Designing a minibinder against a Musa F-box domain-containing protein

The target is an F-box domain-containing protein from Musa.

Target sequence: MDVGSPKRGKIHKGKSVADEGTAMSQQAINDRQWENLPTNCLVDIFQKLSLHDLTLGVPFVCKSWYEASLDPSCWKILDFRTIDPRPGSEFTEKFKHEYRLDRYQFRGFLNFLIRRSCKLAILLIHPPSQRIPINDLVYILKECPKLDIYNPPLSVKNPGLMRKFILTVHETILRRASYEFM
Starting binder sequence: SMEQKYQNLFDDYLAAAQRALDRSREKIRQLKEAGKADRAARRRVFDGFAAARRGILEKTLKKNDALDKEAQ

Predicted starting complex, target first:
Amino acid sequence: MDVGSPKRGKIHKGKSVADEGTAMSQQAINDRQWENLPTNCLVDIFQKLSLHDLTLGVPFVCKSWYEASLDPSCWKILDFRTIDPRPGSEFTEKFKHEYRLDRYQFRGFLNFLIRRSCKLAILLIHPPSQRIPINDLVYILKECPKLDIYNPPLSVKNPGLMRKFILTVHETILRRASYEFM
Amino acid sequence: SMEQKYQNLFDDYLAAAQRALDRSREKIRQLKEAGKADRAARRRVFDGFAAARRGILEKTLKKNDALDKEAQ
Repeated sequence: MDVGSPKRGKIHKGKSVADEGTAMSQQAINDRQWENLPTNCLVDIFQKLSLHDLTLGVPFVCKSWYEASLDPSCWKILDFRTIDPRPGSEFTEKFKHEYRLDRYQFRGFLNFLIRRSCKLAILLIHPPSQRIPINDLVYILKECPKLDIYNPPLSVKNPGLMRKFILTVHETILRRASYEFM
Repeated sequence: SMEQKYQNLFDDYLAAAQRALDRSREKIRQLKEAGKADRAARRRVFDGFAAARRGILEKTLKKNDALDKEAQ
């Protein structure tokens, strides 16, 4: 069981005699507590990570970090400012490799995020220089009823799609307010 | 550019929508502090919010339709 195994050497931090042979040290006890943090503590930390680190870093460190990364609260903020989600980019080639995909499609990546968030994502942050297609923004907005989109780009090549997007945002905000107020 | 005009329209729409939501949340907060946030009071706040949102939507759609014509 060799190829694709995550981070075998990274889990065993306490190799030194001090961690196991010096049980009275408060620092050694604190170091072990840090390495074996409860899942809810890991989730609190993971909620602050970039999308790059959350998708390509922490799930491959060790089993407990992978399991913590499955918690939907880690995936509330989908920040696209630090990744290039276009096919063929460095990010998407690494994602394709680590998740053993035959091919990468942006809609498939959105479905991955929707599943990880259990549809509970609350914010998608659009990158300033790259454009997510309006149809994909409408799709994830409909799939994630709590989602807002910060600073989305707009395309003049698809007349009528902006109108549809405005209507979808209107419906979504009204539905959210109904649940919140009532 | 036309892209910037559409971007500005959408940013204005979201900002107006957020302000309407913030005002309604403040009304709910004040009702709760006064001990008057019963179901009927919350319904009135929601209805006012929905009316404000309809006005914002109508203005936004008119501006969007004008931009669509300009882009032809």

Every structure and every outcome below was computed by a model; none of it has been measured in an experiment.

Step 1. The first substitution is L14Q, in the binder's helix 1. L14 lies at the edge of the contact, only brushing the target's P152 and V169. The new design scores above the start, so Q14 is carried forward. In the model, Q14 forms an H-bond to the backbone of the target's I149. Elsewhere, binder N64 gains packing on M162, while R53 loses its contact with H170. A likely reason is polarity: glutamine can pair with exposed backbone, and leucine cannot.

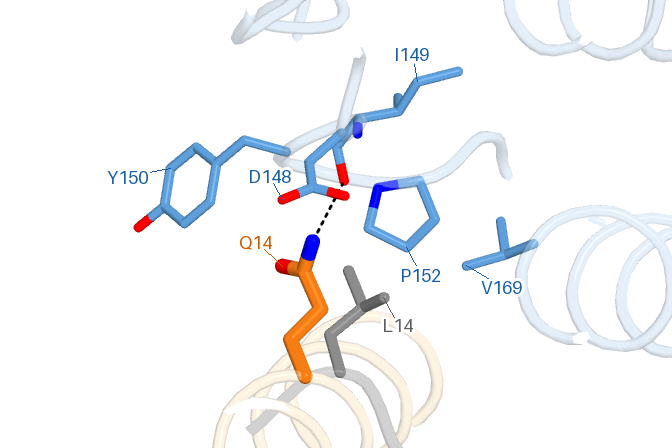
Close-up of L14Q, with the old side chain in gray, the new one in orange and the target's D148, I149, Y150, P152 and V169 in blue. Only one of the repeated predictions is pictured each time, with dashes for its possible hydrogen bonds; the discussion ignores those that don't recur across predictions.

Step 2. Three substitutions come together: Y6N + Y13W + L61N. Y6 packs on the target's V156 and M162. Y13 packs on I166 and V169 and H-bonds to the backbone of H170. L61, in helix 2, packs on R163 and I166. The triple variant ranks far lower, and the best design so far stays as it was. The model finds no placement it trusts, so no new contacts can be read. Two of the changes put small polar side chains where larger, more hydrophobic ones had packed, which may contribute, but the three effects cannot be separated.

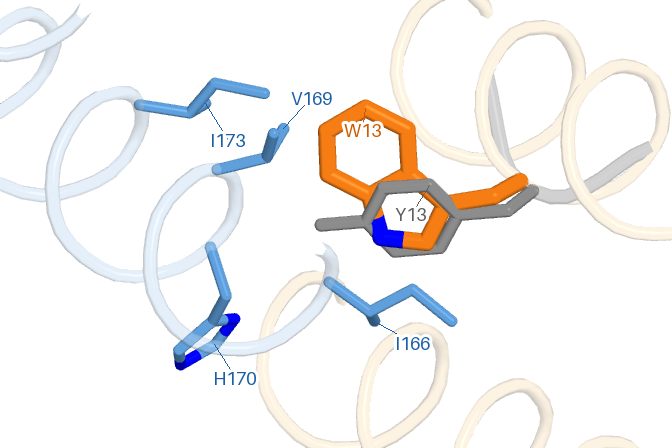
Close-up of Y13W, the variant laid onto the earlier design's pose, with the target's I166, V169, H170 and I173.

Step 3. R53L changes a helix 2 residue that lies along the target's I173 and L174. Predicted affinity is essentially unchanged, and R53 is kept. L53 still packs on I173 and L174 and adds H170. Nearby, Y13 shifts its contacts from I166 and V169 to H170, and L21 reaches F181. Since arginine's contacts here were packing ones, a hydrophobic leucine can plausibly stand in for it.

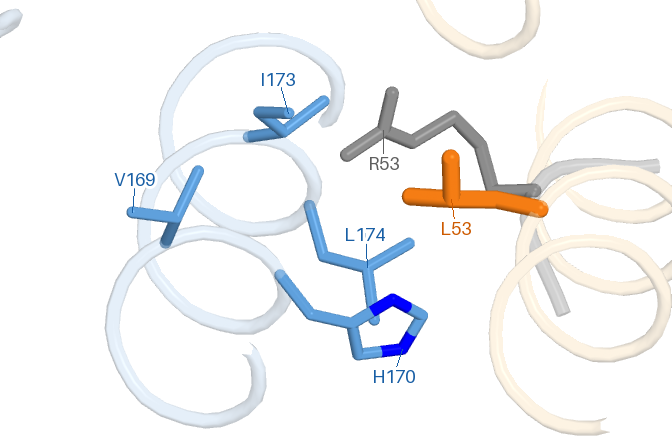
Close-up of R53L with the target's V169, H170, I173 and L174.

Step 4. R25E reverses a charge in helix 1. R25 forms a salt bridge with the target's E180 and packs on F181. With glutamate there, the modelled interaction gets weaker, and the substitution is dropped. E25 still packs on F181, but its negative charge now sits close to that of E180. Repulsion in place of attraction is the probable cause.

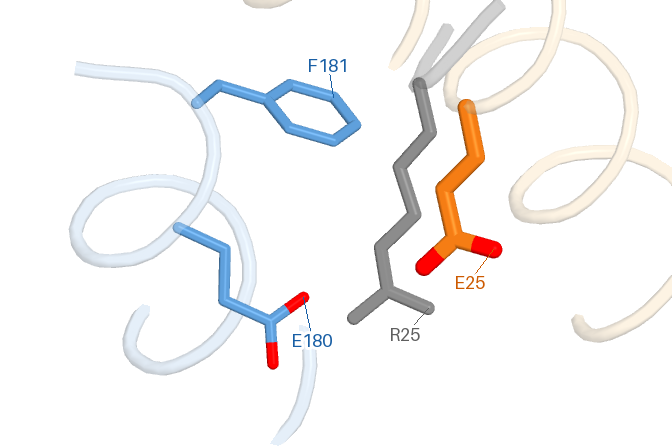
Close-up of R25E with the target's E180 and F181.

Step 5. F49L trims a large aromatic residue in helix 2. F49 packs on four target residues: I173, L174, A177 and F181. By the score, the variant is neither superior nor inferior, so F49 remains. L49 keeps only F181. Meanwhile, binder E3 gains S155, V45 gains F181 and F46 gains L174. These new contacts may offset the loss, though the contacts alone do not settle it.

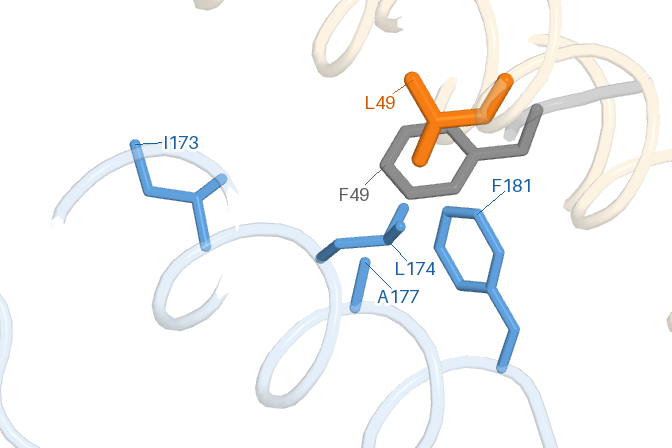
Close-up of F49L with the target's I173, L174, A177 and F181.

Step 6. Y6Q + R39K + F49M are tried as a set. Y6 packs on the target's V156 and M162, R39 on M182, and F49 on I173, L174, A177 and F181. This design scores below the best so far, which is retained. Q6 holds only V156, K39 has no steady contact, and M49 keeps only L174. Y13 also loses V169 and its H-bond to the backbone of H170, and R53 loses L174. The overall loss of packing fits the lower rank, but no single substitution can be blamed.

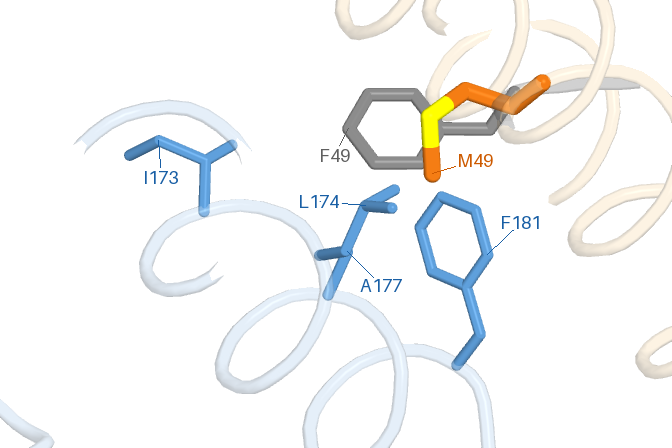
Close-up of F49M with the target's I173, L174, A177 and F181.

Step 7. N64S shortens a polar side chain in helix 2. N64 packs on the target's M162 and I166. The variant is inferior by the score, and N64 stays. S64 makes only glancing contact with M162 and R163. F10 loses V169, and Y13 loses its H-bond to the backbone of H170. Serine's smaller size probably leaves this spot less well filled.

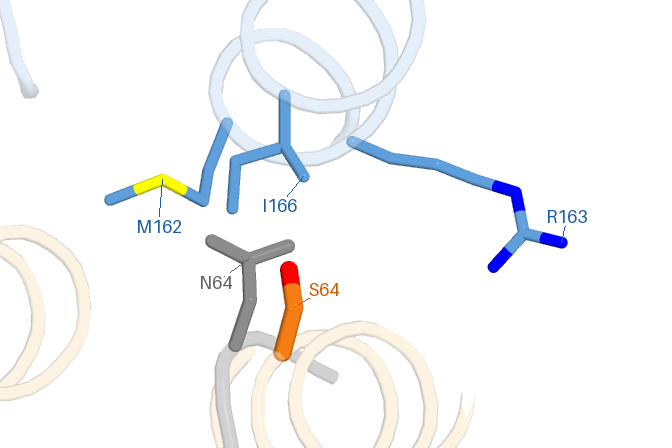
Close-up of N64S with the target's M162, R163 and I166.

Step 8. Y13F + D22N + R53M combine two interface positions with one outside it. Y13 packs on the target's I166 and V169 and H-bonds to the backbone of H170. D22 has no steady target contact. R53 packs on I173 and L174. Together they rank higher, and all three are carried forward. F13 gives up the H-bond but packs on I166, V169, H170 and I173. M53 keeps I173 and L174 and adds H170, while N22 still touches nothing steadily. More hydrophobic packing may explain the gain, but this step cannot divide the credit.

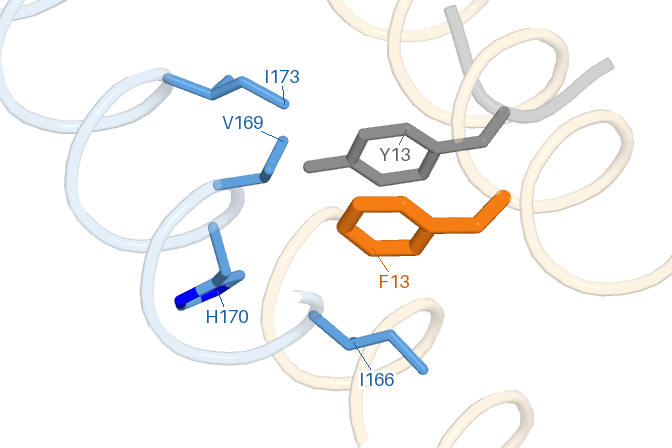
Close-up of Y13F with the target's I166, V169, H170 and I173.

Step 9. Y6A + Q14F + F49K alter three contact positions. Y6 packs on the target's V156 and M162, Q14 lightly touches I149 and P152, and F49 packs on I173, L174, A177 and F181. Predicted affinity is far lower, and none of the three is kept. Again the model offers no reliable placement, so there are no new contacts to interpret. A charged lysine among the hydrophobic neighbors of F49 is one plausible problem, but the data do not isolate it.

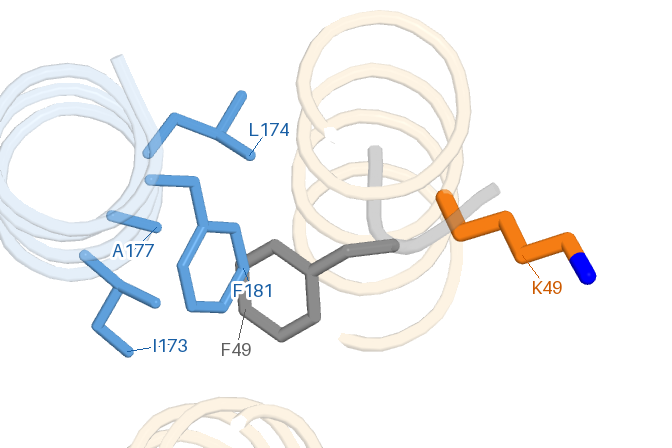
Close-up of F49K, the variant laid onto the earlier design's pose, with the target's I173, L174, A177 and F181.

Step 10. Q30K adds a positive charge in helix 1, at a position where Q30 makes no steady contact with the target. The variant is superior by the score, and K30 joins the best design so far. K30 has no steady target contact either, so the modelled contacts do not explain the improvement.

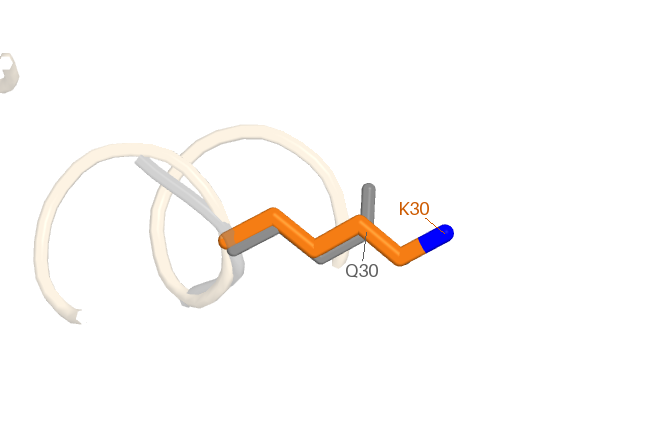
Close-up of Q30K, with no target residue near enough to be drawn.

Step 11. Y6W + T60W + D68G place two large aromatics and one glycine. Y6 now packs on the target's V156, P159 and M162. T60 packs on I166, and D68 only grazes P159. The modelled interaction gets much weaker, and the best design so far is unchanged. W6 keeps only P159, while W60 spreads over M162, R163 and I166. G68 has no steady contact. Binder E3 loses its salt bridge with R131 and its contacts with V156, gaining only S155. The bulk of tryptophan may disturb this end of the interface, but which substitution is responsible remains open.

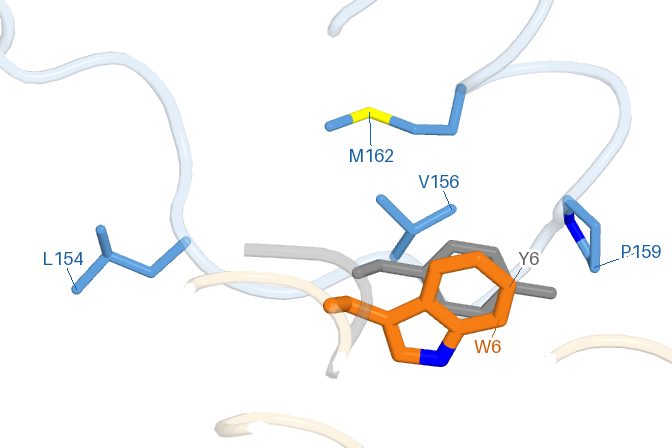
Close-up of Y6W with the target's L154, V156, P159 and M162.

Step 12. Q7E + R43N + D65I change charge at three sites. Q7 H-bonds to the backbone of the target's P152 and L154 and packs on P153 and L154. R43 packs on M182, and D65 forms a salt bridge with R163. This set ranks far lower and is rejected. E7 retains only packing on L154, N43 still packs on M182, and I65 has no steady contact. E3 again loses R131 and V156. Isoleucine carries no charge to pair with R163, a likely part of the cost, though the three changes remain entangled.

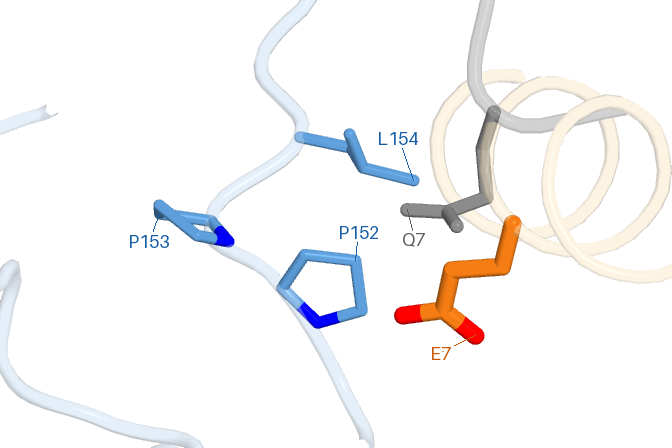
Close-up of Q7E with the target's P152, P153 and L154.

Step 13. F13Y, made alone, restores tyrosine at a position where F13 packs on the target's I166, V169, H170 and I173. The variant scores far below the best design so far, and F13 stays. Y13 gains an H-bond to H170 but packs only on H170 and I173. E3 also loses its contacts with V156. The added polar group probably does not repay the hydrophobic packing given up.

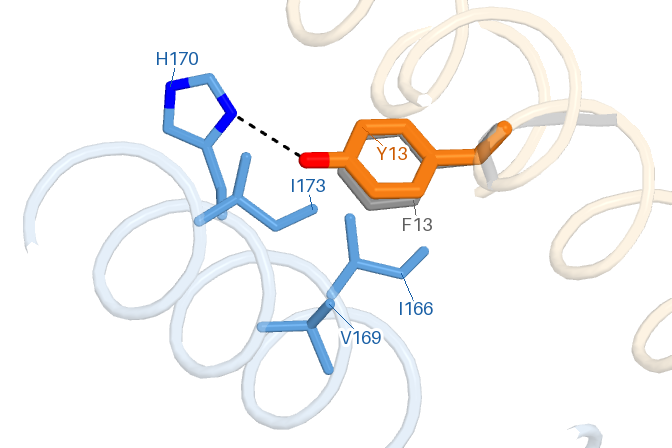
Close-up of F13Y with the target's I166, V169, H170 and I173.

Step 14. Q14M returns a hydrophobic side chain to position 14, where Q14 lightly touches the target's I149, N151 and P152. Predicted affinity falls far below that of the best design so far, and Q14 is retained. M14 packs on I173, but E3 loses V156 and Y6 loses P159. Methionine cannot offer glutamine's polar group to this edge, which may be part of the reason.

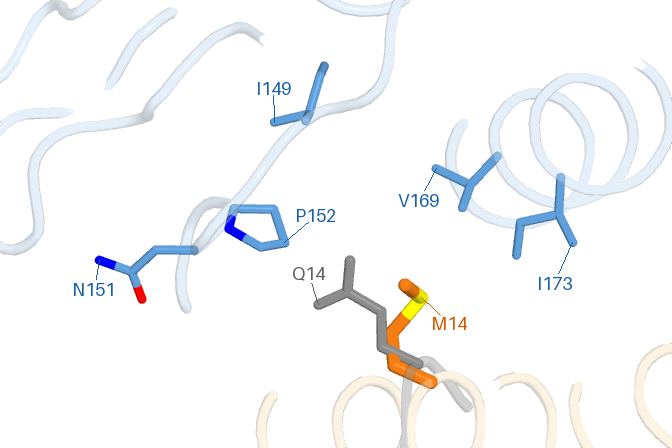
Close-up of Q14M with the target's I149, N151, P152, V169 and I173.

Step 15. E3F + Y6T + R43I are introduced together. E3 forms a salt bridge with the target's R131, H-bonds to the backbone of V156 and packs on it. Y6 packs on V156, P159 and M162, and R43 on M182. The result is far inferior by the score, and all three are discarded. F3 packs on S155, V156 and K157, T6 keeps V156 and M162, and I43 still reaches M182. Phenylalanine has no charge to pair with R131, which may hurt, but the effect of each change is unresolved.

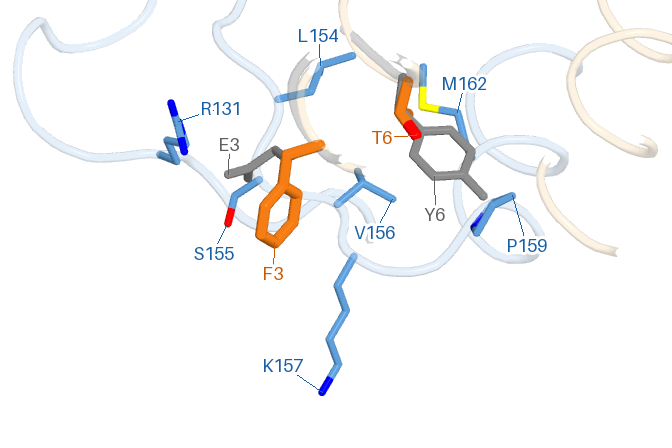
Close-up of E3F and Y6T with the target's R131, L154, S155, V156, K157, P159 and M162.

The overall best is the design from step 10, carrying L14Q, Y13F, D22N, R53M and Q30K. It ranks far above the start.

Final binder sequence: SMEQKYQNLFDDFQAAAQRALNRSREKIRKLKEAGKADRAARRRVFDGFAAAMRGILEKTLKKNDALDKEAQ

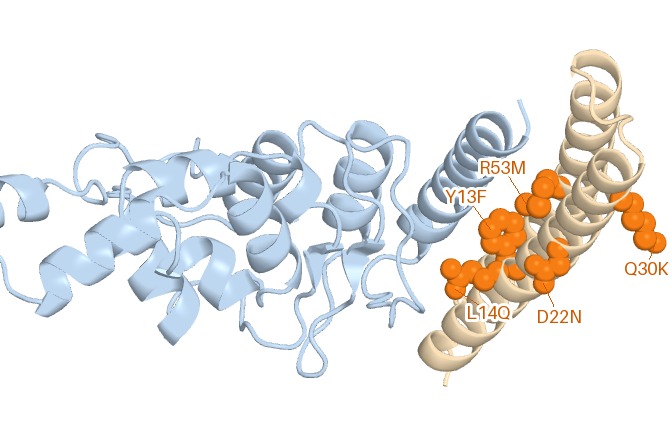
The whole final complex, target in pale blue and binder in pale orange, with the side chains that differ from the start as orange spheres.

What this target wants from a binder, as far as the predictions go, is a hydrophobic center with polar and charged contacts around it. At position 13, phenylalanine is favored over tyrosine, facing the target's I166, V169, H170 and I173. Position 49 suits a large hydrophobic side chain: phenylalanine and leucine come out level, while methionine and lysine appear only in losing sets. At 53, leucine matches arginine, and methionine sits in the best design, though its own share is unknown.

Around that center, position 14 favors glutamine over leucine or methionine, each compared singly. Position 25 favors a positive charge facing E180, so a negative one is best avoided. Position 64 favors asparagine over the smaller serine. E3 and D65 pair with R131 and R163, and Q7 reaches the backbone of P152 and L154. Keeping all three is prudent, although they were changed only within losing groups. The same caution covers Y6, whose every replacement came in such a group. Lysine at 30 is favored without a visible reason, and the value of asparagine at 22 is untested on its own.